# Shaping a minibinder against a CBS domain-containing protein

The target is a CBS domain-containing protein from Bacteroidota, possibly a single domain of it.

Target sequence: MENITVILEQKQPHFNRISPQSTVSDALCRMACLQADYLIVMDEDDQFLGLITDHDIATRVIFHNKDFHAVTVRSVMNTQLPIAETAQSVEDCMKLMKSHHVRYIPVFREHSFAGIISAQDILEEAVRQRQDIFDENVERGRALSNPY

Starting binder sequence: MKKKKKMEKNKKKAIKLLKEMLKAYKRKNFKKLKKFYKKYQKVSDKIFDKVMDSVDDDLEELLEIYNQSPKAFREFLVIIAKLN

The predicted pose of the binder on its target:
């Protein structure tokens, strides 16, 4: 199975970040603008603090009828996700997701935050690789025969 | 075919539960909202488990079905954000 570095290089996590001092209202607006299901919580020194997801906001704020403009990202963010190293495989991340019932894994390279791998990222990459294999087989077949 | 049909059934159930969640939110019935969300999570987990176990099958088709409930959940949150 592939190394997760390929998937991480396709992502731009700096566009999906938010400050821990921001409000949940700010987080929802940013998620809507980016069409994103989560934001990476980072401090002013670019240190990874946690992840805030749409489900975190739903369960910790919306379902408790809290004021979106008063609740901070820090008070809602998830800091308890299992983590992976960049050298680990896609298969390793899938096992972590299944065993911990999570869909996001923070990834580090020697104590430095490298990004987020999501279940969605893995599935999309699997589709791309199957499509590439199919396209190569079709082109090989076309070179030997051209039925249309 | 049997995997796709079951995933479609669960996807439709998930979307129905999101509609019930929105109704419950508009009525400020947070007990019902939490109850429907718990059911939504169970159905969403079934869909997720199926697609993750099928990585080497008709994944593109199954992924399209899988993506519909998370997209609907994002739409639910957008609606709630606009109400506040």
């Amino acid at each position: 199975m592939e190394n997760i570095t390929v998937i991480l290089e396709q992502k731009q996590p700096h566009f999906n970040r938010i400050s821990p001092q921001s409000t949940v209202s700010d987080a929802l607006c940013r998620m809507a603008c980016l069409q994103a299901d989560y934001l990476i919580v980072m401090d002013e020194d670019d240190q990874f603090l946690g992840l805030i997801t749409d489900h975190d906001i739903a369960t910790r704020v919306i379902f408790h009828n809290k004021d979106f403009h008063a609740v901070t990202v820090r008070s809602v963010m998830n800091t308890q996700l299992p983590i992976a190293e960049t050298a680990q495989s896609v298969e390793d991340c899938m096992k972590l997701m299944k065993s911990h019932h999570v869909r996001y894994i923070p990834v580090f390279r020697e104590h430095s935050f490298a990004g987020i791998i999501s279940a969605q990222d893995i599935l999309e990459e699997a589709v791309r690789q199957r499509q590439d294999i199919f396209d190569e087989n079709v082109e090989r077949g076309r070179a030997l025969s051209n039925p249309y | 075919m049997k995997k796709k049909k079951k995933m479609e059934k669960n996807k439709k159930k998930a979307i129905k539960l999101l509609k019930e969640m929105l109704k419950a939110y508009k009525r400020k019935n947070f007990k019902k909202l939490k109850k429907f969300y718990k059911k939504y999570q169970k159905v969403s987990d079934k869909i997720f488990d199926k697609v993750m176990d099928s990585v080497d099958d008709d994944l593109e088709e199954l992924l399209e079905i899988y993506n519909q409930s998370p997209k609907a959940f994002r739409e639910f949150l957008v609606i709630i954000a606009k109400l506040n």

All structures here are computed models, and all binding outcomes are predictions drawn from them, not measurements.

## Helix 3 beside target Asp37

The first step puts phenylalanine in place of the binder's Arg74, on helix 3, which rests against target Gln35 and forms a salt bridge with target Asp37. Predicted binding rises. The ring lies across target Met31, Gln35, Ala36 and Asp37, suggesting that broad packing is worth more here than an ion pair. This design becomes the reference, the best so far, on which new steps are built and against which they are judged.

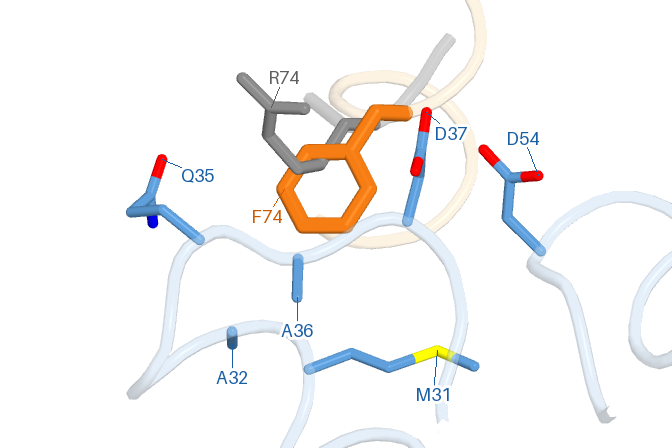
Phenylalanine (orange) in place of binder Arg74 (gray), with target residues including Met31, Gln35, Ala36 and Asp37 in blue. Throughout, dashed lines are the polar contacts of just the one model drawn; a bond that most other predictions lack is treated as absent in the text.

Next come phenylalanine in place of binder Leu59, which touches target Leu123, Ala126 and Val127, and arginine in place of binder Pro70, which has no steady partner. With both, the modeled complex is weaker, and the reference stands. Phe59 adds target Arg130, while Arg70 pairs with target Asp37 and hydrogen-bonds to target Gln120. However, binder Phe74 loses target Gln35 and Ala36, so the new contacts may come at the expense of better ones. Neither replacement is isolated here.

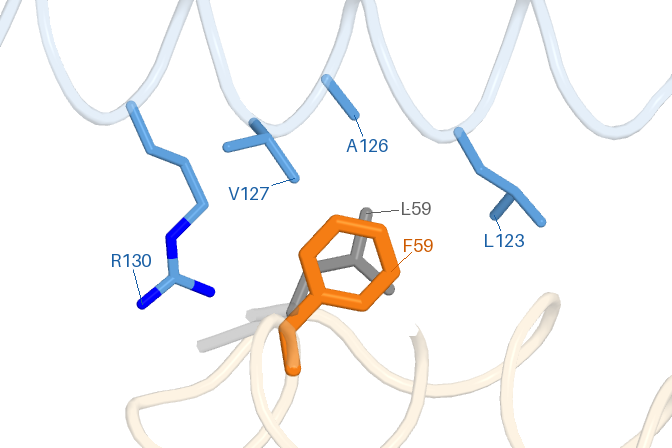
Phenylalanine in place of binder Leu59, beside target Leu123, Ala126, Val127 and Arg130.

## The surface around target Ile62 and Phe63

On binder helix 2, aspartate goes in place of Tyr37, which hydrogen-bonds to target His55 and packs against target His55, Thr59 and Phe63. Modeling suggests that the binder loses affinity, so tyrosine stays. Aspartate keeps the hydrogen bond and the Phe63 contact but gives up the other packing. A short, charged side chain probably cannot cover this surface as a ring does.

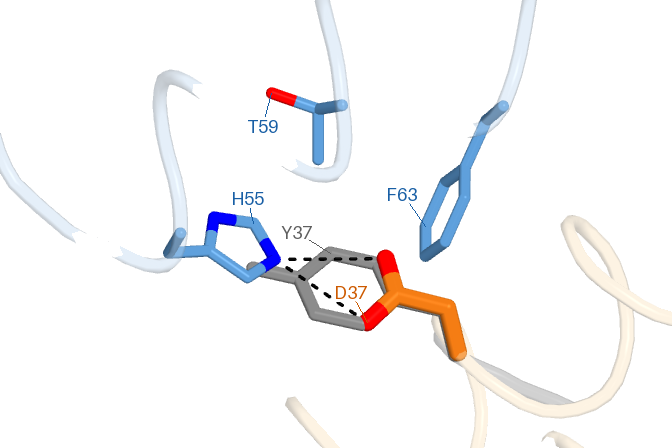
Aspartate in place of binder Tyr37, beside target His55, Thr59 and Phe63.

The next step puts glutamine in place of binder Met21, which reaches target Phe63 from helix 1, and phenylalanine in place of binder Leu77, which meets target Leu28, Asp54 and Ile62 from helix 3. Predicted affinity is far lower than the reference's, and both are discarded. The binder cannot be placed reliably, leaving no contacts to interpret. Added polarity at 21 or crowding at 77 could be responsible.

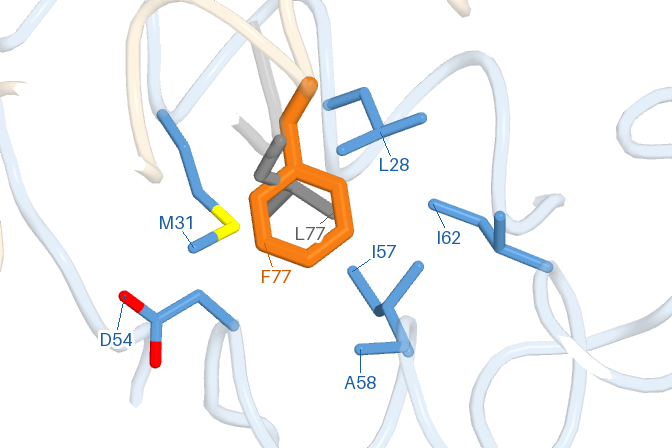
Phenylalanine in place of binder Leu77, with target Leu28, Asp54, Ile57 and Ile62.

## Polar contacts along the interface

Isoleucine is tried in place of binder Asn67, a helix 3 residue hydrogen-bonded to target Gln120. Binding holds steady in the model, and the reference is unchanged. Isoleucine leans on the same glutamine, so the hydrogen bond appears either minor or replaceable by packing.

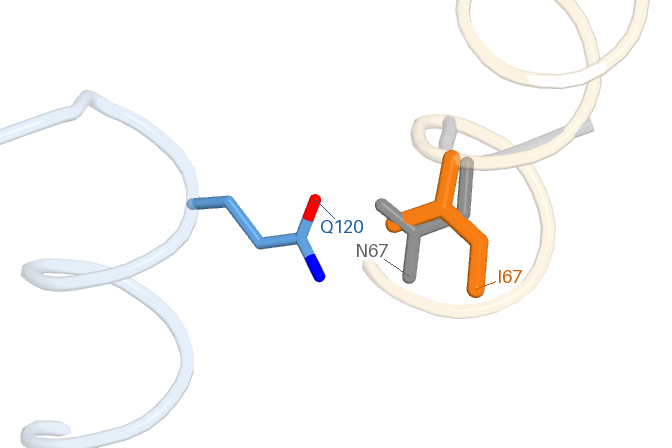
Isoleucine in place of binder Asn67, beside target Gln120.

At the binder's C-terminus, glutamine goes in place of Asn84, which lies against target Phe68. The predicted complex is weaker, and asparagine stays. Glutamine keeps that contact and adds hydrogen bonds to the backbone of target Lys66 and Phe68, but binder Phe74 loses target Gln35 and Ala36. The longer side chain may shift how the binder sits.

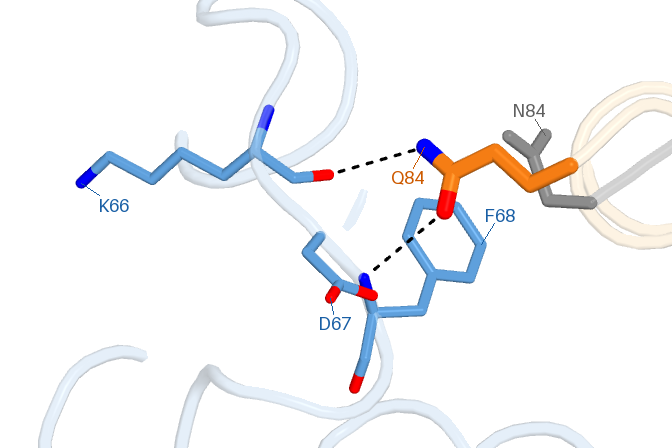
Glutamine in place of binder Asn84, beside target Lys66, Asp67 and Phe68.

In the loop before binder helix 3, glutamate goes in place of Asp58, which only grazes target Arg130. Modeling indicates a loss of affinity, so the replacement is dropped. Glutamate is just as marginal a partner for that arginine, and the contacts offer no clear explanation.

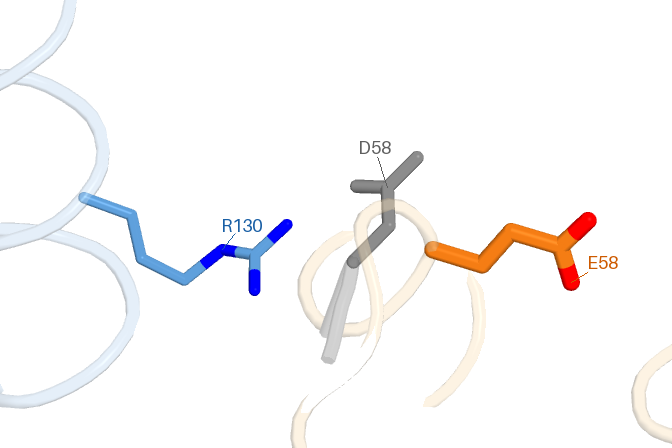
Glutamate in place of binder Asp58, near target Arg130.

Glutamate next goes in place of Asp53, on binder helix 2, which forms a salt bridge with target Lys98. Computed affinity is similar to that of the reference, which is retained. Glu53 finds no lasting partner, suggesting that the bridge contributes little, as is common when water competes for the charges.

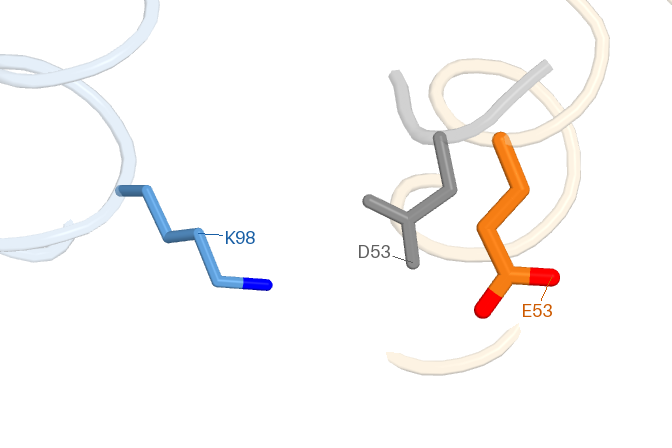
Glutamate in place of binder Asp53, near target Lys98.

## The patch around target Leu123

Two replacements are tried on binder helix 2: glutamate in place of Asp45, which pairs with target Arg103, and tryptophan in place of Val51, which touches target Leu123. Predicted binding drops sharply, and neither is kept. Glu45 preserves the salt bridge and adds a hydrogen bond to target His101, while Trp51 still meets Leu123. These contacts do not explain the loss, though either larger side chain might strain the fit.

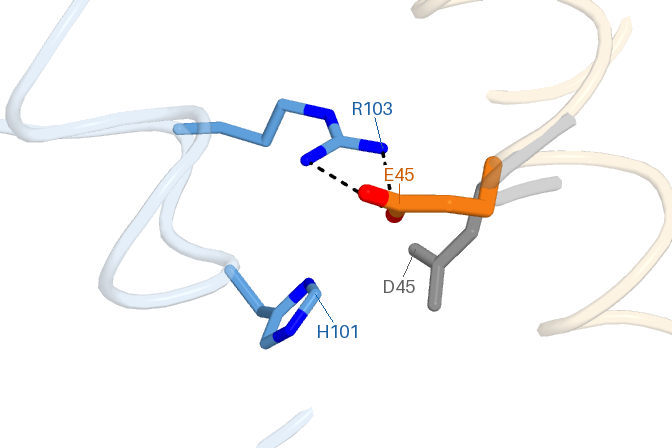
Glutamate in place of binder Asp45, beside target His101 and Arg103.

On binder helix 3, aspartate goes in place of Leu63, which sits against target Leu123 and Glu124. The modeled complex is far weaker, and the reference stands. Asp63 touches only target Val127, binder Met52 and Leu59 both lose target Leu123, and Leu59 also loses Val127. A carboxylate is probably costly to bury in this hydrophobic patch, especially near the target's negatively charged Glu124.

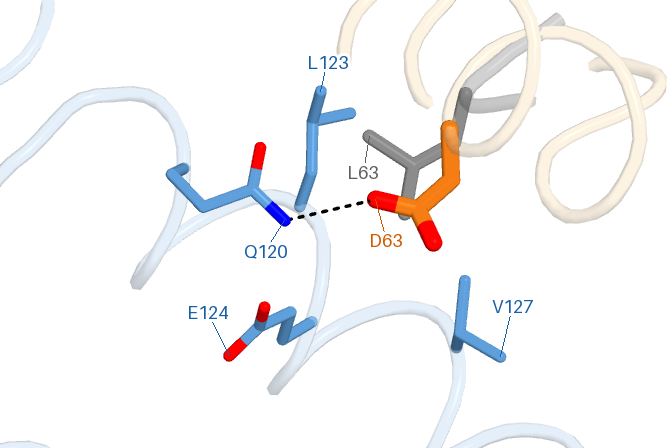
Aspartate in place of binder Leu63, beside target Gln120, Leu123, Glu124 and Val127.

## Helix 2 opposite target His55

Methionine is tried in place of binder Gln41, which just brushes target His55. Binding holds steady, per the model, and glutamine stays. Methionine settles against the histidine, but this extra contact seems to add little.

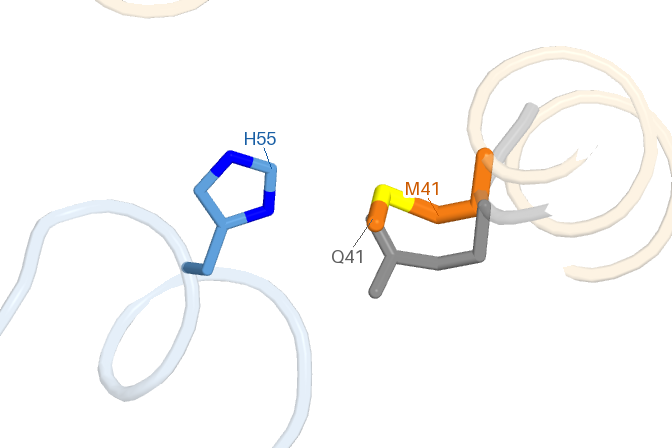
Methionine in place of binder Gln41, beside target His55.

The next step combines phenylalanine in place of that same Gln41 with alanine in place of binder Phe74, which covers target Met31, Gln35, Ala36 and Asp37. The predicted complex is far weaker, and the pair is discarded. Phe41 hardly reaches target His55, and Ala74 has no steady contact. Given the first step, losing the ring at 74 is a likely cause, although Phe41 may contribute.

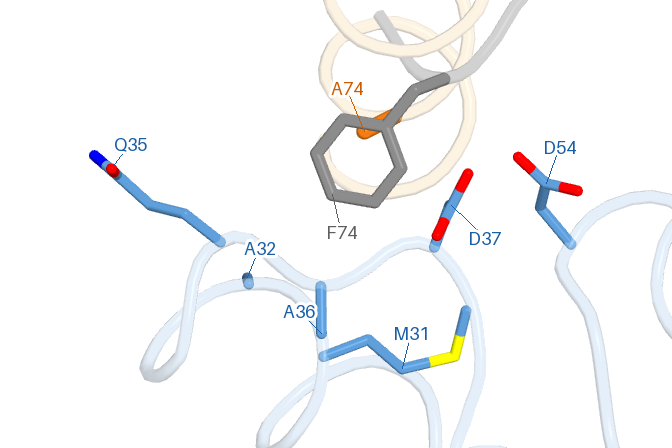
Alanine in place of binder Phe74, with target Met31, Gln35, Ala36 and Asp37.

Leucine now goes in place of binder Lys34, which lies against target Phe63, and glutamine in place of binder Tyr37, the partner of target His55, Thr59 and Phe63. Modeling suggests that affinity falls, so neither is kept. Leu34 still meets Phe63. Gln37 retains the hydrogen bond to His55 and touches Thr59 and Phe63, but no longer packs against the histidine. This fits a preference for a ring at 37, though the effect of Leu34 is not separated.

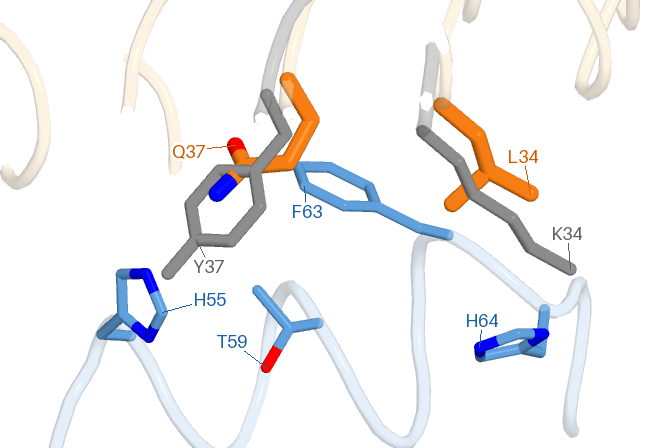
Glutamine in place of binder Tyr37 and leucine in place of binder Lys34, beside target His55, Thr59, Phe63 and His64.

Another pairing puts tyrosine in place of binder Leu33, which touches target Phe63, and phenylalanine in place of binder Tyr37, with its hydrogen bond to target His55. Predicted affinity is lower than the reference's, and both are dropped. Phe37 meets target Ala58, Thr59 and Phe63 but loses His55. Tyr33 moves to target Ile62, and binder Met21 and Phe30 lose Phe63. Either the missing hydroxyl or the disturbed hydrophobic cluster could account for the result.

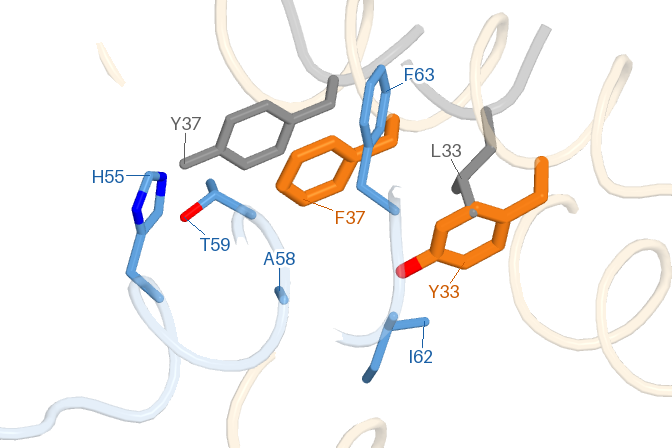
Phenylalanine in place of binder Tyr37 and tyrosine in place of binder Leu33, beside target His55, Ala58, Thr59, Ile62 and Phe63.

## Helix 3 and its flanking loops

Two earlier replacements are tried together: glutamate in place of binder Asp58, which skims target Arg130, and glutamine in place of binder Asn84, which rests on target Phe68. Modeled binding drops steeply, and the reference stands. Glu58 has no steady partner, Gln84 only brushes the target, and binder Phe74 again loses target Gln35 and Ala36. Each replacement is unfavorable alone, and their costs appear to accumulate.

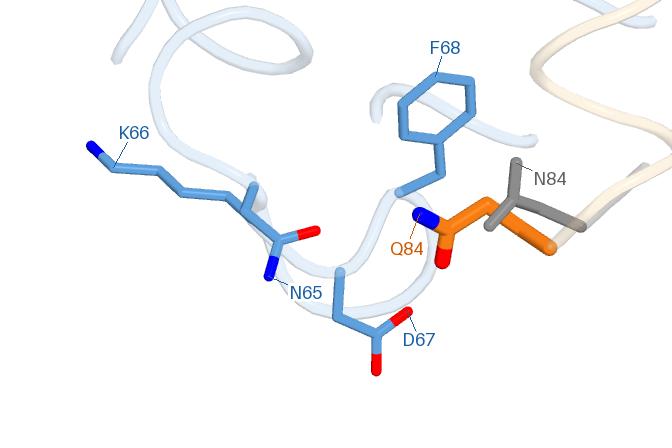
Glutamine in place of binder Asn84, near target Asn65, Lys66, Asp67 and Phe68.

Valine goes in place of binder Leu63, which contacts target Leu123 and Glu124, along with methionine in place of binder Val78, which makes no consistent contact. With both, the predicted complex is tighter, and this design becomes the reference. Val63 sits against target Leu123 and Val127, while Met78 reaches target Ala32. Both make nonpolar contacts that could help, but neither can be credited alone.

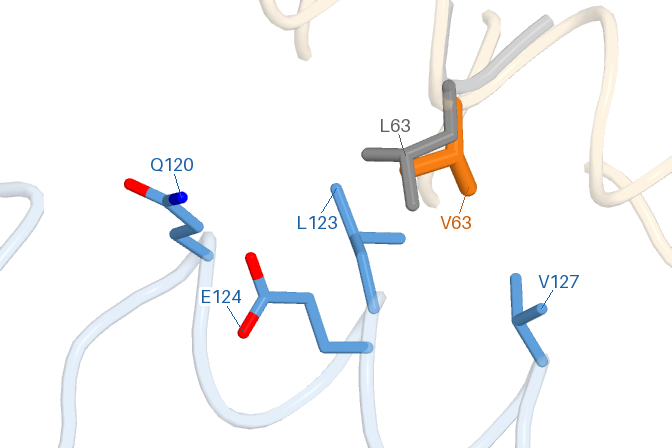
Valine in place of binder Leu63, beside target Gln120, Leu123, Glu124 and Val127.

On this reference, phenylalanine goes in place of binder Leu59, which now touches target Ala126, Val127 and Arg130. Modeling suggests that the binder retains its affinity, and leucine stays. The ring keeps those partners and adds target Leu123 without evident benefit. This tolerance hints that Arg70 is the problem in the second step, although the surrounding sequence differs.

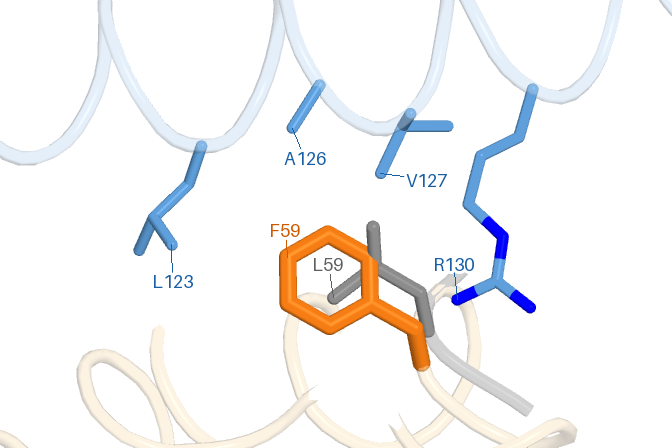
Phenylalanine in place of binder Leu59, beside target Leu123, Ala126, Val127 and Arg130.

## The whole interface

The best design carries valine in place of Leu63, phenylalanine in place of Arg74 and methionine in place of Val78. It is predicted to bind far better than the starting binder, and its interface is modeled with confidence.

Final binder sequence: MKKKKKMEKNKKKAIKLLKEMLKAYKRKNFKKLKKFYKKYQKVSDKIFDKVMDSVDDDLEELVEIYNQSPKAFFEFLMIIAKLN

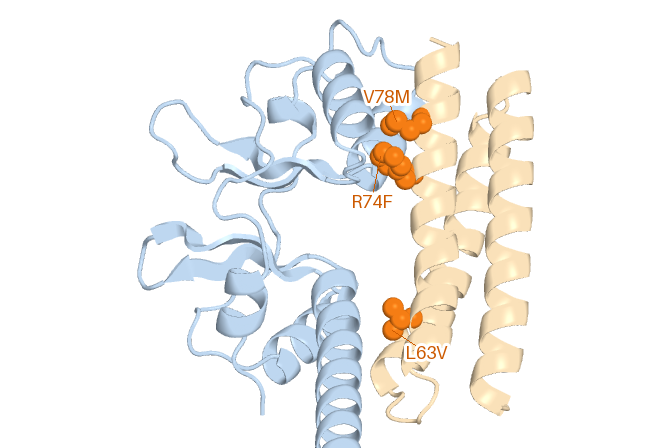
The final complex, with the target in pale blue, the binder in pale orange and the side chains that differ from the start as orange spheres.

The predictions favor well-fitted nonpolar packing in three regions. Around target Leu28 to Asp37, they favor an aromatic ring at binder position 74, accompanied by Leu77 and Met78. At target Leu123 and Val127, they favor an aliphatic side chain at binder position 63, with valine's gain seen only alongside Met78. Binder Val51 and Met52 share that patch, and position 59 accepts leucine or phenylalanine. Around target His55 and Phe63, they favor binder Tyr37, which offers both a ring and a hydrogen bond, supported by binder Met21, Phe30, Leu33 and Lys34.

Polar contacts are a less reliable guide. Binder Asp45 keeps its salt bridge with target Arg103, but the polar bonds at binder positions 53 and 67 can go at little predicted cost, and added hydrogen bonds need not help.

The predictions argue against a negative charge at binder positions 37 or 63, and against lengthening Asp58 to glutamate or Asn84 to glutamine. From paired replacements only, they also suggest avoiding larger aromatics at 33, 51 or 77, a polar residue at 21, arginine at 70, and a side chain at 74 too small to reach the target.